Designing a minibinder against the ribonuclease VapC

The surface that this binder covers on VapC, a bacterial ribonuclease, is made of short helices and the loops beside them. Part of it is largely nonpolar, with alanines, prolines and tryptophans, and one side is lined with arginines. The binder is a 66-residue miniprotein that lays two helices across it.

Target sequence: MLVLDTHVAVWWAGDPRRLGRAARARLAAAERLGIPAIVFWEIALLVRKRKLDLGMPVSAWTQAIQTVPRVEALPLTPEIAVRADELEMHHDPADRFIVATALRHGAPLVSKDRLMRSLRFVETIW

Starting binder: SKEELEKLRNELAKAYLAMNQYLYDLLVEVEESGDDEEEIEEISKEFDELRKAFKKAMKAIEKAMQ

Folding the sequences together gives this model.
Amino acid sequence: MLVLDTHVAVWWAGDPRRLGRAARARLAAAERLGIPAIVFWEIALLVRKRKLDLGMPVSAWTQAIQTVPRVEALPLTPEIAVRADELEMHHDPADRFIVATALRHGAPLVSKDRLMRSLRFVETIW
Amino acid sequence: SKEELEKLRNELAKAYLAMNQYLYDLLVEVEESGDDEEEIEEISKEFDELRKAFKKAMKAIEKAMQ
């Protein structure tokens, strides 16, 4: 399984050319793609703030992405939430939940974000 | 009806993602088999054309729902 951060999920679904070449190859080969539940919230926020244009309503995007056979929405469990607060990383709550979700599933995180890629306790791909 | 237009919108979104996945798989295949710059550029143009067509169709559906 590979876990996707917010921008990677959007680019993978709508414009894969924006993915790093190594990320493109790994995502194409992976049998399971996990999208943390917090990513759907962050997408909705970015669309509302006009920082992201999906070209469709968020509800339609959310339904469509979950019909892709290898895509799984990964729940934000109480255990993941507690783990997220314990991580020694930057404060952004969405980033903390994303990383904690990846750790819970023992999965690499696909991310372009320099702060995420600097973390020494999670494998990142770009 | 509005309900029928909402169904069409959802089906269009699913079709769009499926077509993007087809182009994505093709892009990766070309990149892995020799990185032919002409083929990559043609696929890139197909992504752009697909996106333009999708956005136009989606806007028409949403206008019809108002």

All the structures and outcomes here come from computational predictions assessed at the interface, and none has been measured. Each mutant is built on, and compared with, the best design so far, which we call the reference. Mutations always refer to the binder.

K14Y changes the binder's first helix, and the modeled complex suggests that it loosens binding. The lysine lies against target A64 and T67, while the tyrosine touches only T67. A lysine's flexible carbon chain can settle along a helix surface, and a rigid ring may be unable to follow it. The reference keeps K14.

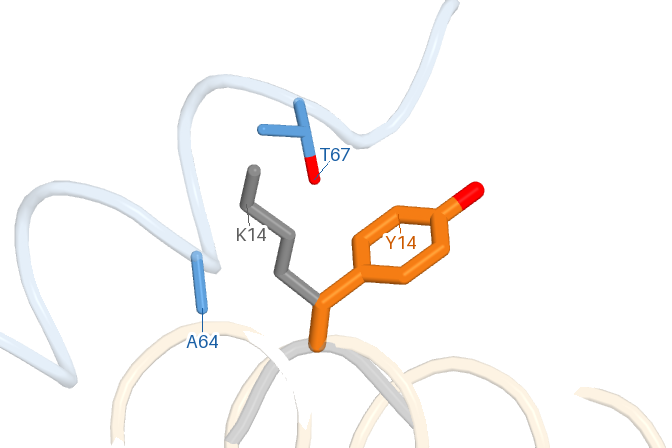
K14Y beside target A64 and T67, with the old side chain in gray, the new one in orange and the target's residues in blue. Dashes in these pictures mark polar contacts in a single prediction; the discussion ignores those that don't recur across predictions.

F47L, in the second helix, is predicted to lower affinity sharply. The phenylalanine rests on target P16 and R17, but leucine reaches only R17. Nearby contacts shift too, with binder N20 leaving target G14 and binder Y24 losing its hydrogen bond to the backbone of target A28. Aromatic faces stack well against proline, which may be why a smaller aliphatic group is a poor substitute. F47 stays.

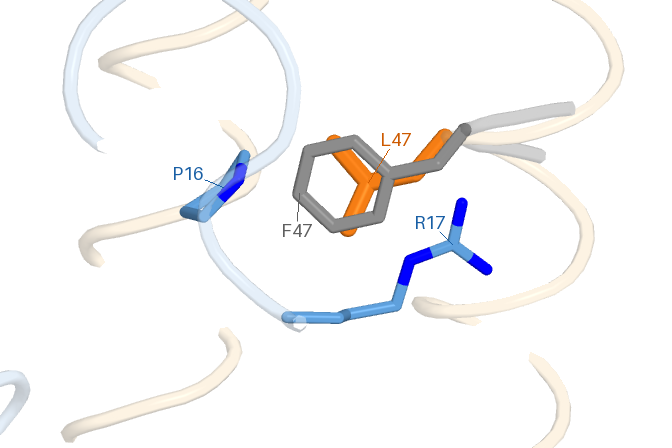
F47L with target P16 and R17.

In terms of predicted binding, R9M/E31Q is a long step backward from the reference. Methionine at position 9 touches target P57, as the arginine does. The visible damage is at the far end of the first helix, where E31 contacts target R21 and forms a salt bridge with target R24, and glutamine holds on to neither. The salt bridge from binder D35 to target R21 also goes. Removing a negative charge beside these arginines is a plausible cause, but either mutation could contribute, and both are dropped.

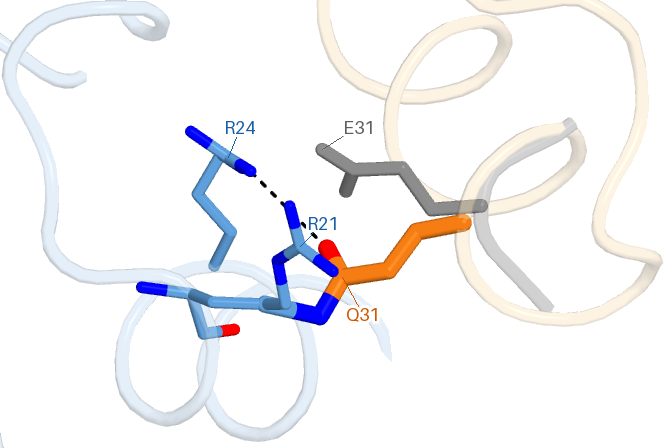
E31Q with target R21 and R24.

For L27Q, the computed direction of binding is steeply downward. The binder's leucine leans on target R24, whereas glutamine only grazes target R17. Binder E31 and D35 also lose polar contacts with target R21. An arginine has a greasy stem beneath its charged tip, and the leucine probably uses that stem to steady this end of the interface. The leucine is retained.

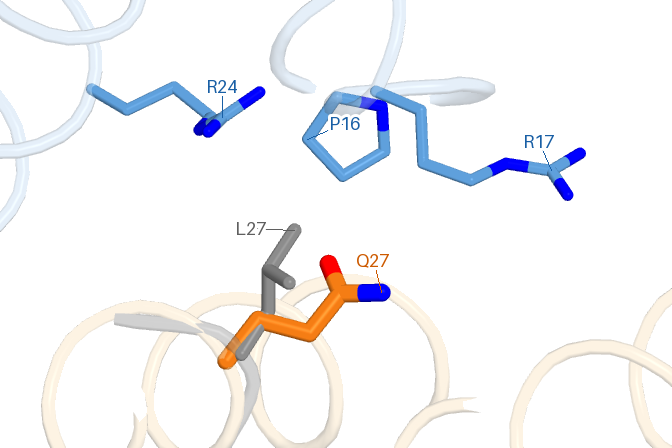
L27Q among target P16, R17 and R24.

The model suggests that Y24F tightens binding. This first-helix tyrosine sits among target W12, P16, R24 and A28, hydrogen bonding to the backbone of R24 and A28. Phenylalanine gives up those bonds, keeps the packing and adds target L27. The pocket is mostly nonpolar, so the hydroxyl's bonds may not repay the cost of taking it out of water. Binder N20 gains a hydrogen bond to the backbone of target A13, but that also appears in several weaker mutants and explains little. Y24F becomes the reference.

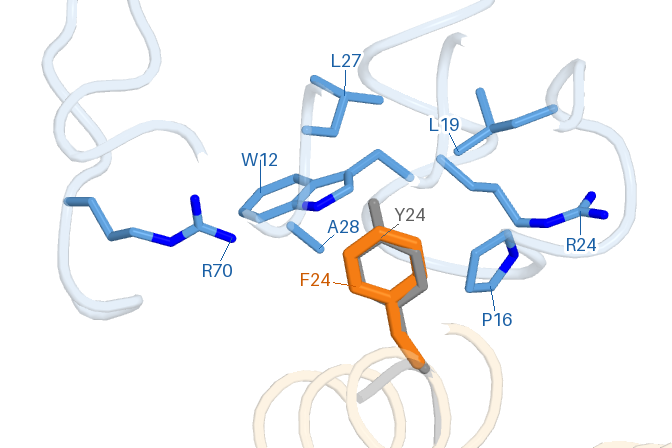
Y24F surrounded by target W12, P16, L19, R24, L27, A28 and R70.

L17F/N20W puts two aromatic residues in the middle of the first helix, and predicted affinity falls a long way. In the reference, L17 fits against target A13, A64, I65 and V68, and phenylalanine trades V68 for W61. Tryptophan at position 20 touches target A13 and bonds to the backbone of target W12, replacing the asparagine's contacts with A13 and G14. Binder K14, Q21 and L27 all lose contacts as well. That pattern suggests too much bulk for the helix to seat properly, though we cannot say which ring is responsible. Neither is kept.

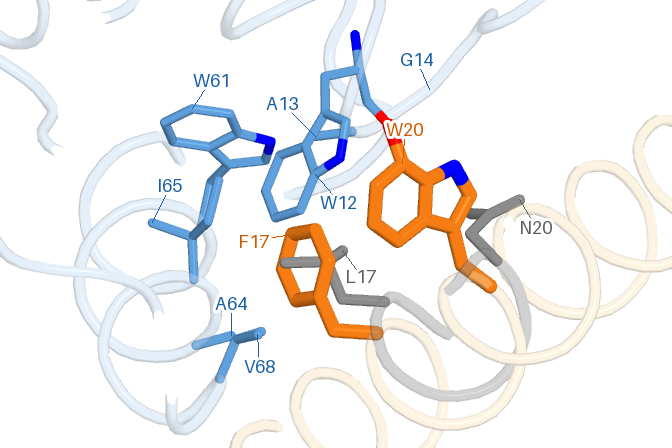
L17F/N20W against target W12, A13, G14, W61, A64, I65 and V68.

L17M/R51I changes one residue in each helix and is a predicted improvement over the reference. Methionine keeps the leucine's partners, including target V68, and also reaches target W61, as a slender, flexible chain might be expected to. Binder R51 forms a salt bridge with target D15 but also sits close to the positive charge of target R17. Isoleucine gives up both the attraction and the repulsion, and simply rests against D15.

Around them, binder Y16 moves from target M56 to G14, and binder N20 takes over from Q21 in bonding to the backbone of target W12. Better pocket filling and relief of charge repulsion are both reasonable explanations, and this mutant cannot separate them. Both mutations enter the reference.

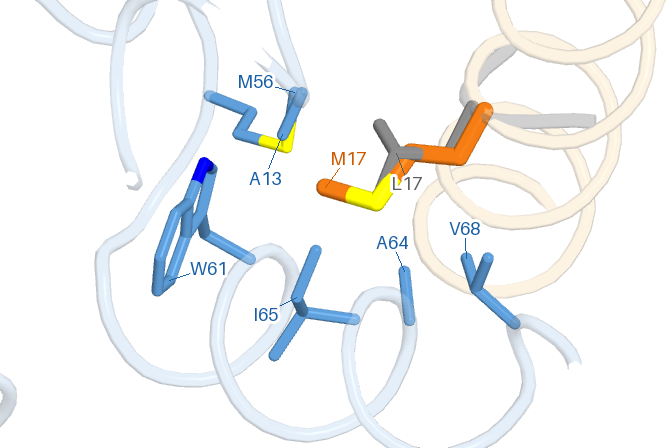
L17M with target A13, M56, W61, A64, I65 and V68.

With R9L, early in the first helix, modeled binding heads strongly downward. Leucine touches target P57 just as arginine does, so the local contact does not explain the result. The losses lie farther away: binder N20 loses its bond to target W12, binder S44 a bond to target R17, and binder F47 its contact with target P16. The binder may be settling differently as a whole. R9 remains.

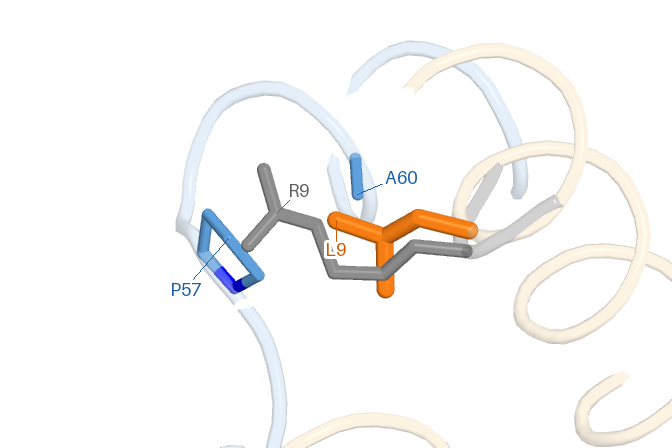
R9L near target P57 and A60.

The modeled complex suggests that Y16F/S44D leaves binding about where it is. Phenylalanine still lies on target G14 but lacks the tyrosine's hydrogen bond to that residue's backbone. In the second helix, aspartate turns the serine's hydrogen bond with target R17 into a salt bridge. The changes could be offsetting each other, or each could matter little. The reference is unchanged.

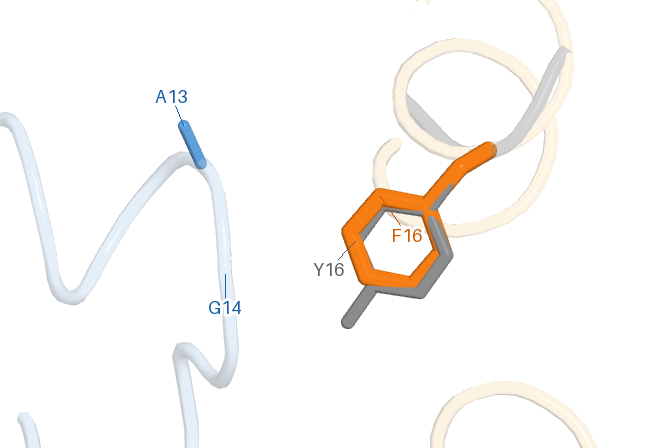
Y16F beside target A13 and G14.

D25F/M65L keeps predicted affinity essentially level. Binder D25 has no lasting contact with the target, while phenylalanine reaches target A28 and R70. Position 65, at the end of the second helix, makes no stable contact as either methionine or leucine. The added packing brings no clear benefit, and the pair is set aside.

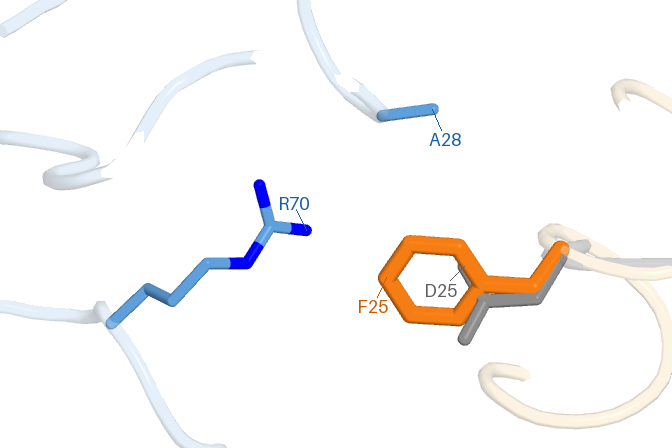
D25F in the double mutant, with target A28 and R70.

S44D alone is neither a gain nor a loss in predicted binding. The aspartate again forms a salt bridge with target R17. That arginine already pairs with binder D48, so another acid may add little over the serine's hydrogen bond. The result also suggests that Y16F had little effect in the earlier pair. S44 stays.

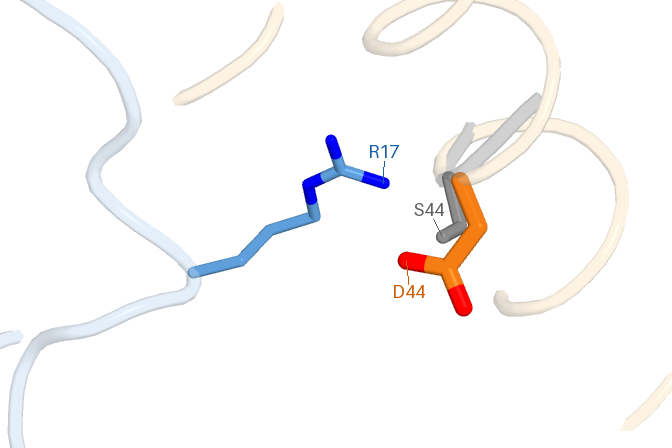
S44D and target R17.

For D25F by itself, computed binding moves in no clear direction. The ring again lies on target A28 and R70, where the aspartate has no stable partner, so M65L was apparently not hiding a gain. This contact at the rim may be too exposed to be worth much, and the mutation is not adopted.

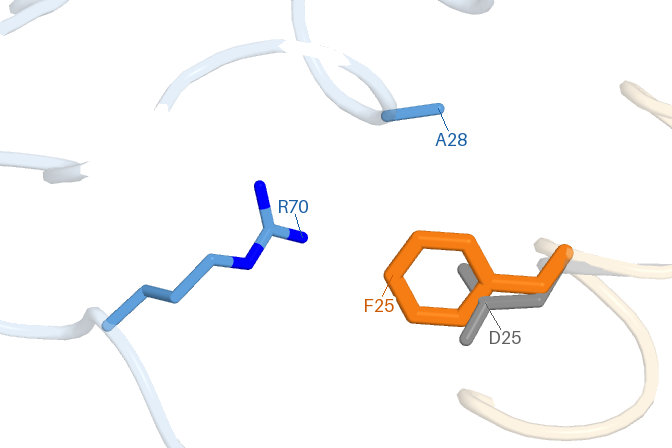
D25F alone, with target A28 and R70.

The model suggests that R9S makes no real difference to binding. Serine only brushes target P57 and A60, giving up the arginine's firmer contact with P57. Neither the arginine's length nor its charge seems essential, then. Both mutants with a hydrophobic residue here fare badly, one of them alongside E31Q, so the position may prefer a polar side chain, although its contacts do not show why. The reference keeps R9.

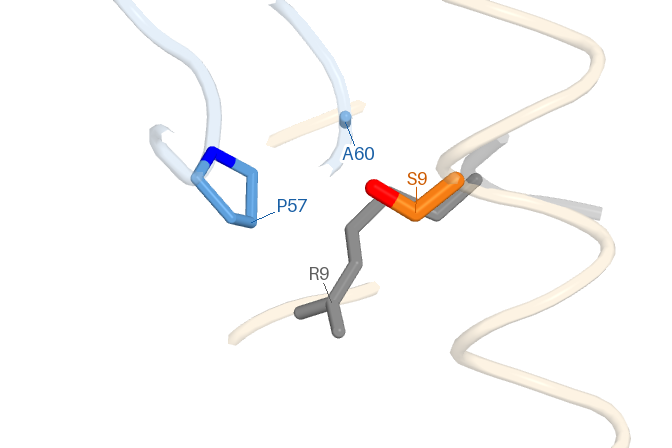
R9S near target P57 and A60.

Y16F/E62Q leaves expected affinity about the same. Phenylalanine once more stays on target G14 without the backbone hydrogen bond. Binder E62, late in the second helix, has no lasting target contact, and glutamine only skims target P57. Binder N10 gains a hydrogen bond to target Q63, to no evident effect. The hydroxyl of Y16 again looks dispensable, but neither mutation is carried forward.

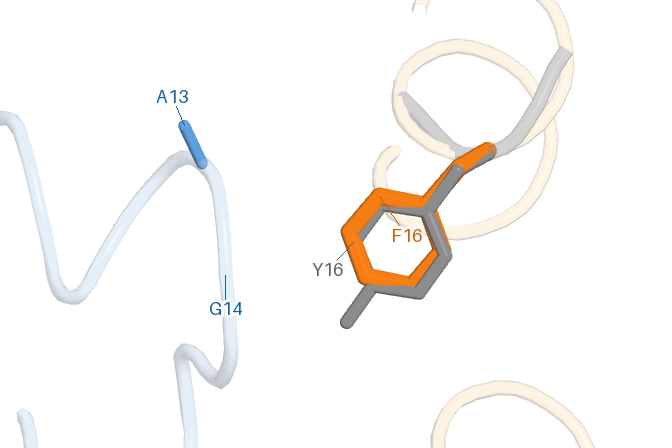
Y16F, from the Y16F/E62Q mutant, with target A13 and G14.

In predicted binding, L27V/I51T is a large step back from the reference. Valine still touches target R24, but threonine loses the isoleucine's contact with target D15. Binder Y16 slips from target G14 back to M56, and binder N20 loses its bond to target W12, undoing shifts that arrived with L17M/R51I. This hints that a larger nonpolar residue at position 51 helps set the binder's placement, though the shorter side chain at 27 could also be costly. Both mutations are discarded.

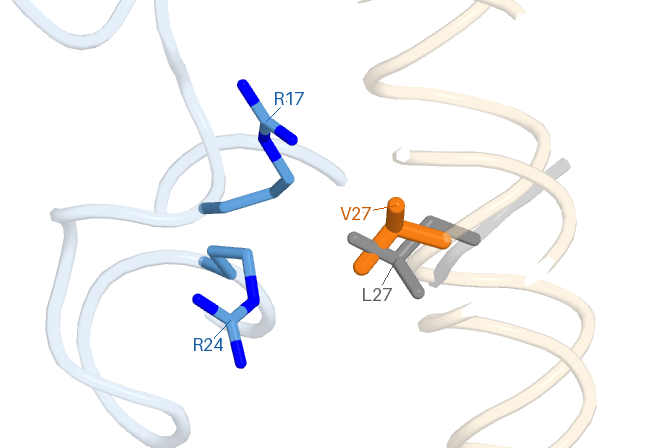
L27V with target R17 and R24.

K55R, in the second helix, shows no computed trend up or down. The lysine has no stable target contact in the current reference, whereas arginine forms a salt bridge with target D53 and a hydrogen bond to its backbone. At the edge of the interface, water probably competes well for such interactions. K55 is kept.

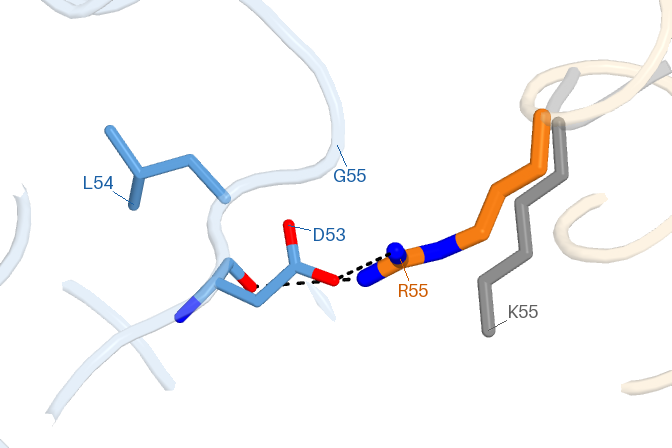
K55R beside target D53, L54 and G55.

The modeled complex suggests that F24L/D48E weakens binding. Leucine keeps contact with target P16, R24, L27 and A28 but no longer reaches target W12, and binder N20 loses its bond to that residue too. Glutamate preserves the aspartate's salt bridge with target R17. An underfilled pocket at position 24 is the likelier explanation, although the longer acid cannot be ruled out. Neither mutation is kept.

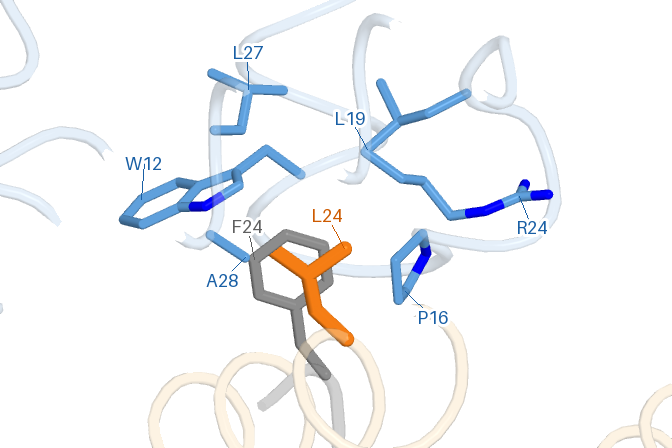
F24L among target W12, P16, L19, R24, L27 and A28.

The best design overall carries L17M/Y24F/R51I. It is predicted to bind far better than the starting binder, and its interface is modeled with confidence.

Final binder: SKEELEKLRNELAKAYMAMNQYLFDLLVEVEESGDDEEEIEEISKEFDELIKAFKKAMKAIEKAMQ

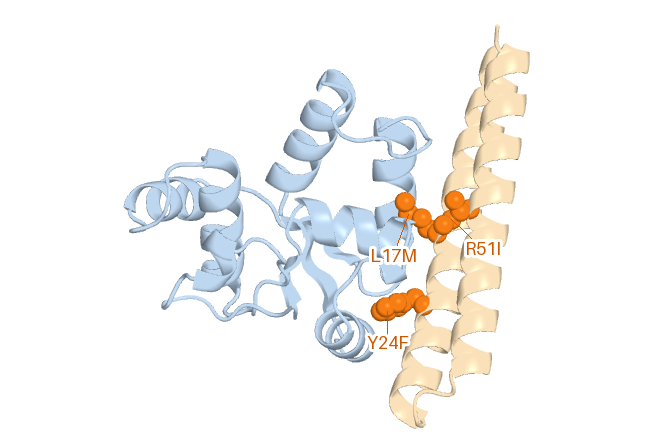
The final complex, with the target in pale blue, the binder in pale orange and the side chains that differ from the start as orange spheres.

For this surface of VapC, the predictions favor a well-fitted nonpolar core. They favor phenylalanine at binder position 24, in the pocket around target W12, P16 and L27, and another at 47, against target P16 and R17. Leucine at 27 suits the stem of target R24, and lysine at 14 suits target A64 and T67. Methionine at 17, reaching target W61 and V68, and isoleucine at 51, against target D15, are favored as a pair. Around this core, the best model keeps binder N20 bonded to the target backbone, and the binder's acids E31, D35 and D48 paired with target R24, R21 and R17 respectively.

The predictions argue against shrinking the core side chains, making them polar, crowding positions 17 and 20 with rings together, or placing leucine at 9. Removing the charge at 31 also looks risky. Extra contacts from positions 25, 44 and 55 bring no clear predicted gain, so the fit of the core appears to matter more than added interactions around its edge.